# Reshaping a minibinder against a phage head-tail connector protein

The target was the phage gp6-like head-tail connector protein from Actinomycetes, or possibly one domain of it: MVTGQDVADFLGQGDDEQLVALAGQSVTIITAMARSYTRGNGFDDFGANDEIAAVITAATARLVANPEQLRVTIGGVQTDGFQGWTLAELFVLNRYRARIR

The starting design was a 91-residue helical minibinder: SRRKEREKFLKFLQKLMRIEFDFLASSSGPTPEQAEKFKEELLEVLSEFDNVELLEEMLAVLEERLKGDSSEAFRIMREVFLEALEQKRRQ

In silico complex, binder last:
Amino acid sequence: MVTGQDVADFLGQGDDEQLVALAGQSVTIITAMARSYTRGNGFDDFGANDEIAAVITAATARLVANPEQLRVTIGGVQTDGFQGWTLAELFVLNRYRARIR
Amino acid sequence: SRRKEREKFLKFLQKLMRIEFDFLASSSGPTPEQAEKFKEELLEVLSEFDNVELLEEMLAVLEERLKGDSSEAFRIMREVFLEALEQKRRQ
């Protein structure tokens, strides 16, 4: 399971407790999006496989590093600021959609 | 071996994701210098990766994405993928 600590470590800021907490909230959203995109393929009870975990880590890092992409309003965090998967991220995720009709 | 090929592919993807992150994380959009660094790093990684068929598959994904979205990052990546593939064909 990808954690806020994993994301903060990716950013080189693993000692920043506030960032770890923010990344932990954000990674839950990105994990759910990845799981939905692959229709659960590549996930088990312990989380995403290594390839999808790399995607979740990178995408979450990008989200928390760019506050305009992660919009927070009265009433919660909005995902409409997430500008979508990159090419490498899409290539990984698409391989898990194409396995099953 | 299949395990060795999967590890090589994962390393390639991780390098690519880092390059994508460095380019996209700017909150105010990239400078011309950042765009040039992105092109250079991307070309280097693509040139080192020897599986042409996978690169062509990635280009197809990129071209499909560009039909509905004109992201500058995707346009730059298409340009560099085409250059890398052309260089490999000259070999």

The site had two adjoining patches. On one, target Phe10 and Leu11 lay beside a helical face bearing Ala54, Val55, Ala58, Ala61, Arg62 and Ala65. The other ran from target Thr86 into a helix presenting Leu87, Ala88, Leu90, Phe91 and Val92. The binder's first helix spanned both, while its third and fourth gathered around target Leu87.

All structures and binding effects here were computed, and experiments might show something different.

## 1. R65Q+Q87R

Compared with the starting design, R65Q+Q87R was predicted to bind better and became the running best. In the binder's third helix, Gln65 lay against target Leu90 just as arginine had, so that contact needed no positive charge. Binder position 87, in the fourth helix, made no lasting contact before or after. The contacts left the gain unexplained.

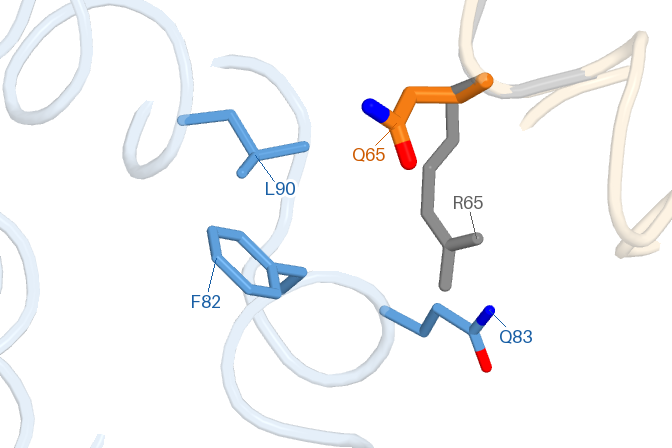
R65Q is shown near target Phe82, Gln83 and Leu90, with the old side chain gray, the new one orange and target residues blue. The close-ups each come from a single predicted structure, whose polar contacts are dashed; the text counts only contacts that most of the models share.

## 2. E20K+F74M

E20K+F74M rendered the binder far less potent in the prediction, with no reliable bound arrangement. Binder Glu20, in the first helix, had hydrogen-bonded to target Thr86 and the backbone of Leu87 and Ala88. A carboxylate suits the exposed amides at the start of a helix, and lysine cannot accept their hydrogen bonds. Losing the fourth helix's Phe74 ring, which had rested on target Thr86 and Leu87, may also have hurt.

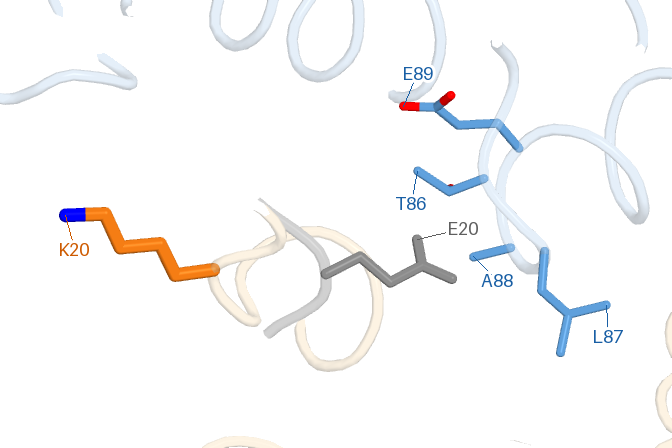
E20K is overlaid on the earlier pose, beside target Thr86, Leu87, Ala88 and Glu89.

## 3. L16M+R18F

The L16M+R18F variant was modelled as binding much less tightly than the running best. Both first-helix positions kept their partners, Met16 against target Ala88 and Phe18 against target Phe10. However, the arginine's hydrogen bond to the Phe10 backbone disappeared, and binder Glu20 lost its packing on target Ala88. The missing bond was a plausible cause, since phenylalanine has no side-chain donor.

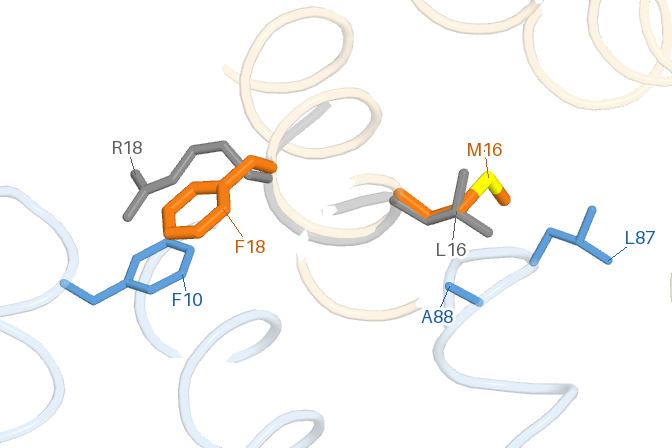
L16M and R18F appear with target Phe10, Leu87 and Ala88.

## 4. R18Y+A25L

Predicted affinity for R18Y+A25L was severely compromised. Binder Tyr18 touched target Phe10 but, despite its hydroxyl, did not reproduce the backbone hydrogen bond, and binder Glu20 again stopped packing against target Ala88. Farther along the first helix, Leu25 reached target Ala65, which alanine had not steadily done, but any benefit was outweighed.

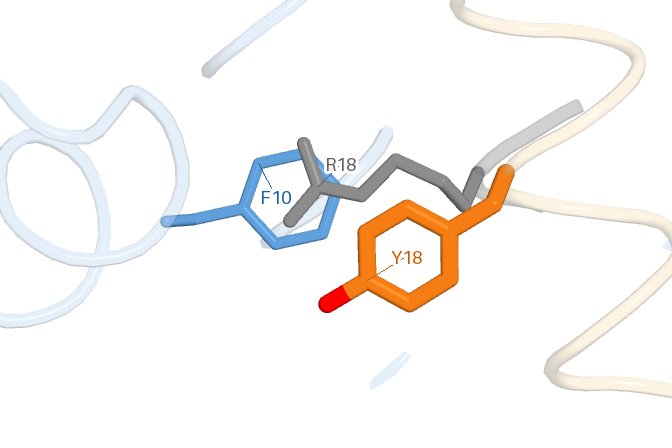
R18Y is shown beside target Phe10.

## 5. R18F+E20K

With R18F+E20K introduced, the computed verdict was a large impairment. The binder could not be placed with confidence. The pair removed the side chains that hydrogen-bonded to both target patches, at Phe10 and at Thr86 through Ala88, which probably left the first helix poorly anchored.

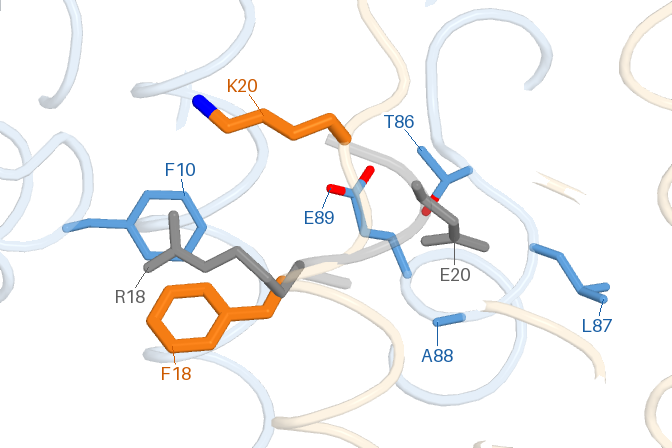
E20K and R18F are superimposed on the earlier pose, with target Phe10 and Thr86 through Glu89.

## 6. Q14L+E20M+L62F

When Q14L+E20M+L62F was introduced, predicted binding weakened sharply, and no dependable pose emerged. Binder Gln14, in the first helix, had only grazed target Ala54, while Leu62, in the third, had met target Leu87. Methionine has roughly the reach of binder Glu20 but lacks its carboxylate. That made it a likely culprit, although crowding by the binder's new Phe62 could not be excluded.

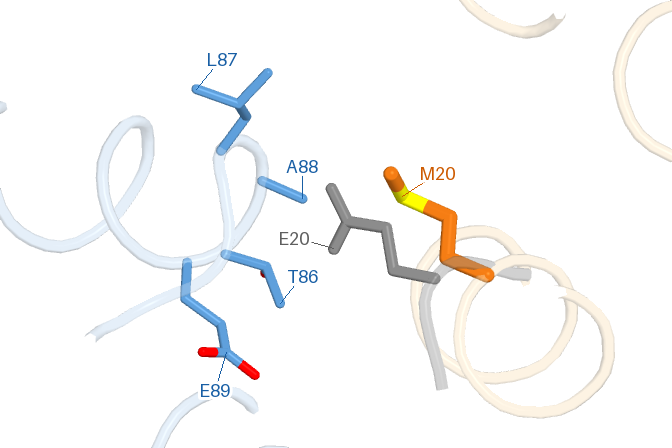
E20M is drawn with target Thr86, Leu87, Ala88 and Glu89.

## 7. R18W+F21P

Set against the running best, R18W+F21P was judged far worse in predicted binding, and its position on the target was uncertain. Binder Phe21 had nestled among target Phe10, Leu11, Ala61, Arg62 and Ala65. Proline would leave much of that space empty and could distort the first helix, while tryptophan was unlikely to copy binder Arg18's hydrogen-bond geometry.

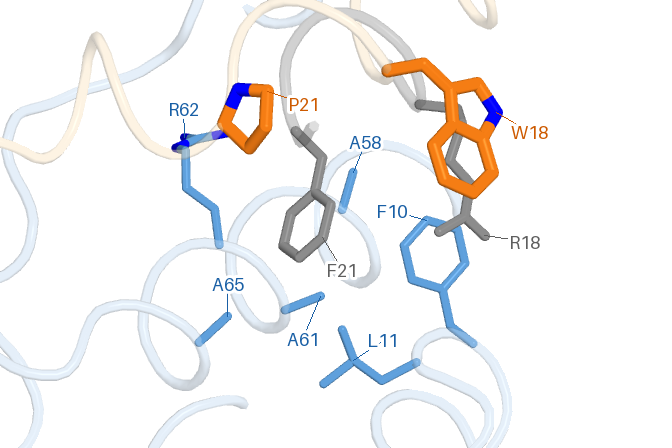
F21P and R18W appear with target Phe10, Leu11, Ala58, Ala61, Arg62 and Ala65.

## 8. Q14K+L54V

Q14K+L54V made the binder more potent in the model, and both replacements were carried forward. Two glancing contacts became firm: binder Lys14 against target Ala54, and Val54, in the binder's third helix, against target Phe91. Binder Phe9 also gained contact with target Glu51, and binder Leu10 with target Asp50. Lysine may have suited this acidic neighborhood, and the shorter valine may have allowed closer seating, but their contributions were not separated.

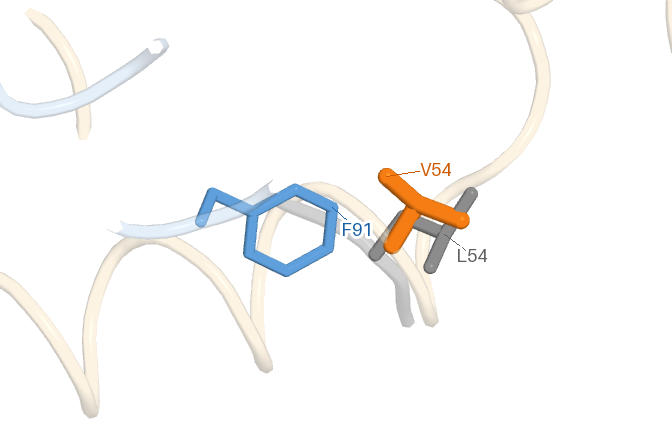
L54V is shown next to target Phe91.

## 9. S1D+F21L

The S1D+F21L variant was predicted to bind far less tightly than the running best. The binder's first residue had no stable contact in either form. Binder Leu21 retained target Phe10, Ala61 and Arg62 but no longer reached Leu11 or Ala65, suggesting that a smaller hydrophobic group underfilled the pocket. An added contact between binder Met17 and target Glu89 did not compensate.

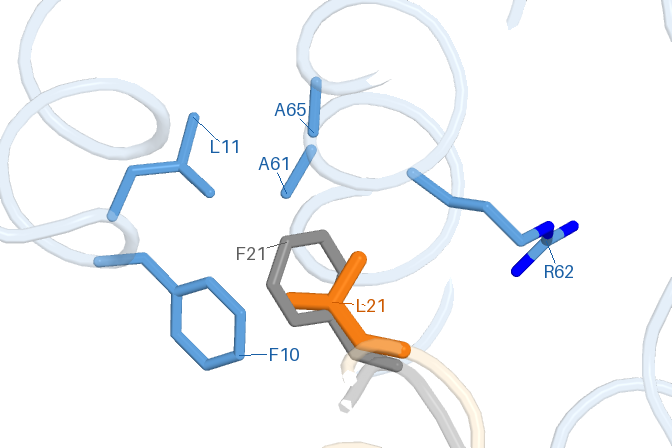
F21L is drawn among target Phe10, Leu11, Ala61, Arg62 and Ala65.

## 10. L16F+E57D

For L16F+E57D, modelled affinity was compromised. Binder Phe16 still met target Ala88. In the third helix, the shorter Asp57 stayed against target Phe91 but lost glutamate's salt bridge to target Arg95. Binder Met58 also let go of target Leu87, while binder Met17 gained target Glu89. Either a bulky ring at binder position 16 or an acid left unpaired at 57 could have been responsible.

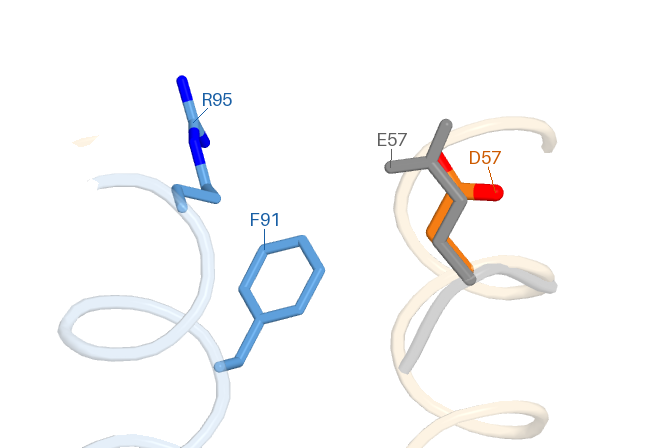
E57D appears with target Phe91 and Arg95.

## 11. L62V+E83Q

The computed verdict on L62V+E83Q was impaired binding. Binder Val62 still touched target Leu87, perhaps less snugly than the longer leucine, and position 83 in the fourth helix had no persistent contact either way. Binder Val61 picked up target Leu90 as binder Phe9 lost target Glu51. These exchanges offered no clear explanation.

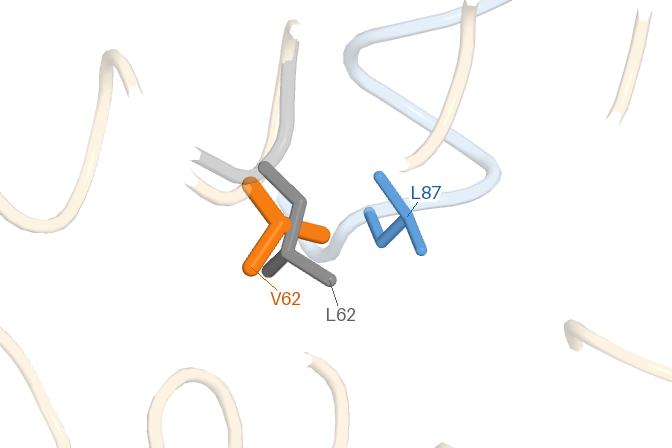
L62V is shown beside target Leu87.

## 12. K14L+L24I

Once K14L+L24I was introduced, binding was expected to weaken greatly. Binder Leu14 only brushed target Ala54 and lacked lysine's charge. In the first helix, Ile24 kept leucine's contact with target Arg62 and added target Thr86, though its branching close to the backbone may have fitted less well. The contact changes seemed small for so large a decline.

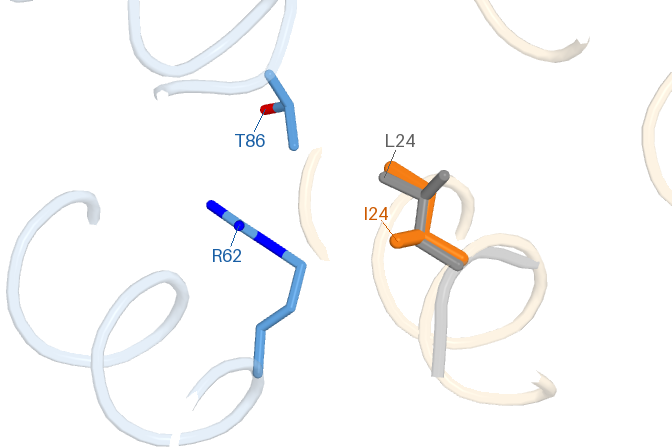
L24I is drawn with target Arg62 and Thr86.

## 13. L16F+F21W+F74N

Weighed against the running best, L16F+F21W+F74N was predicted to bind far worse. Binder Phe16 kept target Ala88, but Trp21 lost target Ala65, and the small, polar Asn74 gave up target Leu87. Binder Glu20, Leu24 and Met58 lost packing against target Thr86, Arg62 and Leu87, respectively, although binder Leu13 gained target Glu51. Oversized rings and poorer cover for target Leu87 may together have loosened the fit.

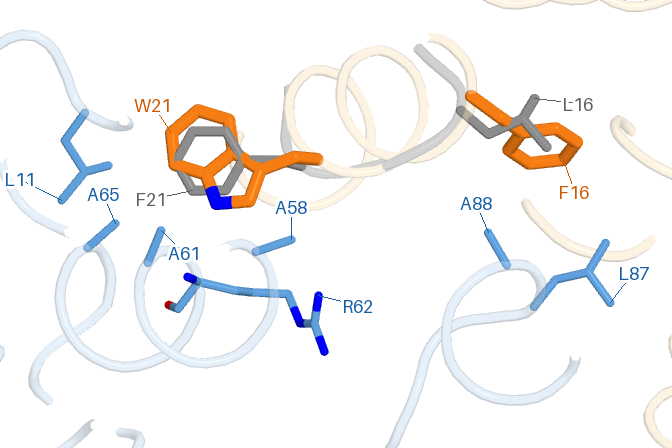
F21W and L16F appear with target residues including Leu11, Arg62, Ala65, Leu87 and Ala88.

## 14. L16I+M17Y

L16I+M17Y left the binder much less potent in the model and shifted its pose. Binder Ile16 remained on target Ala88. Binder Met17 had fitted among target Ala54, Val55, Ala58 and Ala88, whereas tyrosine met target Arg62 instead, probably because its rigid ring could not occupy that space. Binder Leu10 lost target Asp50 and Glu51, binder Leu13 moved from target Val92 to Ala88, and binder Val61 gained target Leu90.

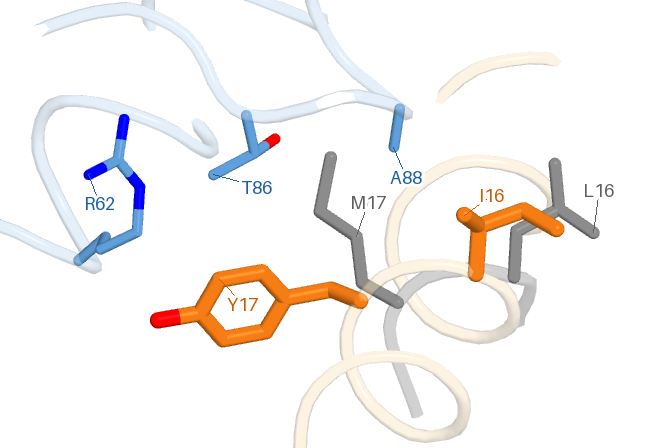
M17Y and L16I are shown near target Arg62, Thr86 and Ala88, with the old binder overlaid on the new pose.

## 15. F9M+A25T+E57G

The F9M+A25T+E57G variant was computed to bind more tightly than the running best and took its place. Binder Thr25 engaged target Arg62 and Ala65, where alanine had made no steady contact. In the first helix, Met9 merely skimmed target Glu51 and Arg95, giving up phenylalanine's packing on target Glu51 and Phe91. Binder Gly57 hardly met target Phe91 and lost the salt bridge to Arg95, which was evidently dispensable here. Meanwhile, binder Leu13 gained target Phe91 and binder Val61 gained target Leu90. The new threonine contacts, closer settling after bulk was removed, or both could have produced the gain.

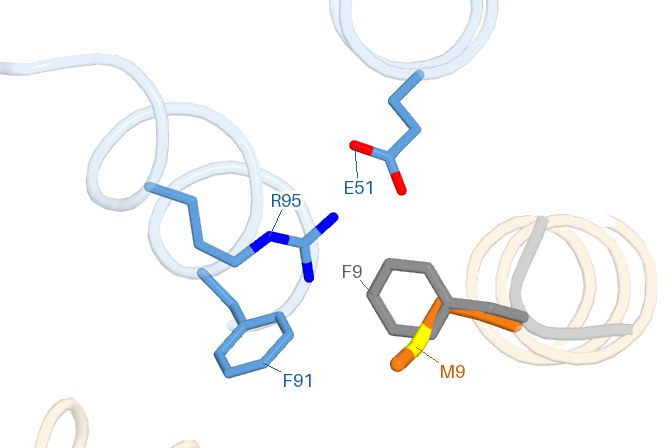
F9M is drawn with target Glu51, Phe91 and Arg95.

## 16. E20A+L24K

Predicted affinity for E20A+L24K was badly compromised. Binder Ala20 kept none of glutamate's hydrogen bonds or packing, and Lys24 scarcely reached target Arg62, whose like charge may have repelled it. Binder Thr25 lost that arginine too, and binder Leu13 lost target Phe91, though binder Met17 gained target Glu89.

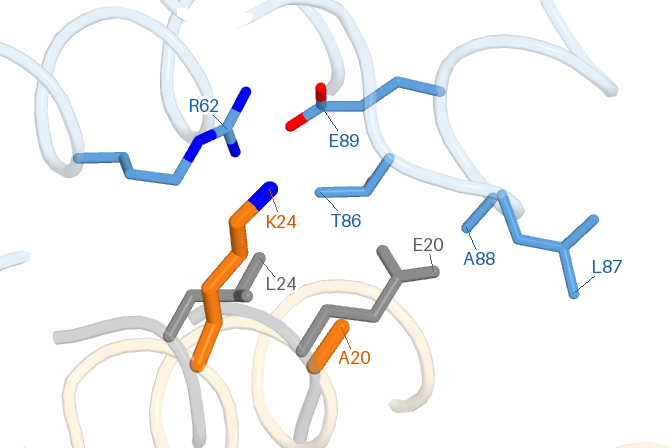
E20A and L24K appear beside target Arg62 and Thr86 through Glu89.

## 17. L13M+R18M

With L13M+R18M, the predicted verdict was severe impairment, and no trustworthy complex resulted. Binder Leu13 had rested on target Phe91 and Val92, and methionine may have fitted there less well. At binder position 18, methionine could mimic arginine's nonpolar stem but could not donate its hydrogen bond to target Phe10.

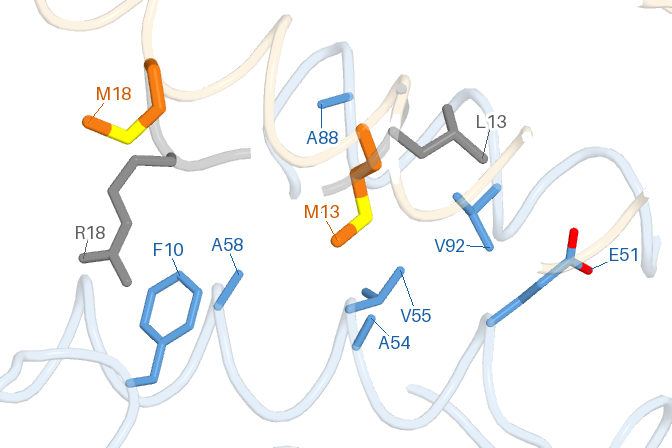
L13M and R18M are shown with target residues including Phe10, Glu51, Ala88 and Val92.

## The final design and what the target wants

The best design came from variant 15 and was predicted to bind far better than the start. It carried F9M+Q14K+A25T+L54V+E57G+R65Q+Q87R.

Final sequence: SRRKEREKMLKFLKKLMRIEFDFLTSSSGPTPEQAEKFKEELLEVLSEFDNVEVLEGMLAVLEEQLKGDSSEAFRIMREVFLEALERKRRQ

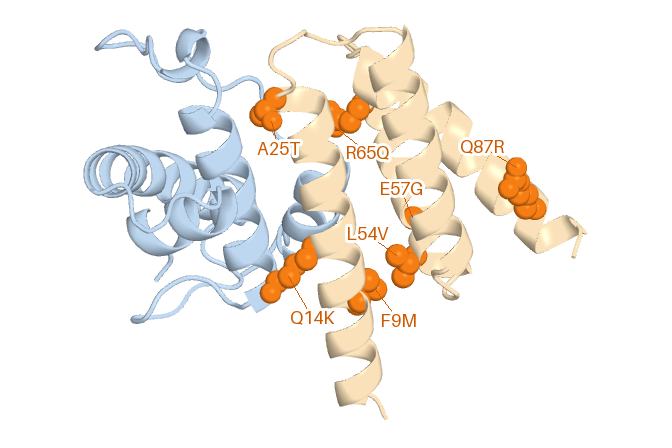
The whole final complex is shown with the target pale blue, the binder pale orange and side chains that differ from the start as orange spheres.

Every variant combined replacements, so preferences at single positions remained inferences. The predictions favored a first helix with two polar anchors: Arg18 bonding to the backbone of target Phe10, and Glu20 bonding to target Thr86 and the backbone of Leu87 and Ala88. Every variant that replaced either fared far worse. Alongside them, the favored binder had a flexible Met17 against the target's alanine-rich surface and a Phe21 filling the pocket between target Leu11 and Ala65.

Around that core, the predictions favored binder leucines at 10, 13, 16 and 24, with nonpolar Met58, Val61, Leu62, Phe74, Met77 and Phe81 surrounding target Leu87. The gains came with changes toward the rim, including binder Lys14 near the target's acidic residues, Thr25 against target Arg62 and Ala65, and a compact Val54 against target Phe91.

The predictions argued against trading either polar anchor for a hydrophobic group, placing lysine at binder position 20 or 24, putting aromatic rings at 16 or 17, resizing Phe21, or thinning the cover over target Leu87.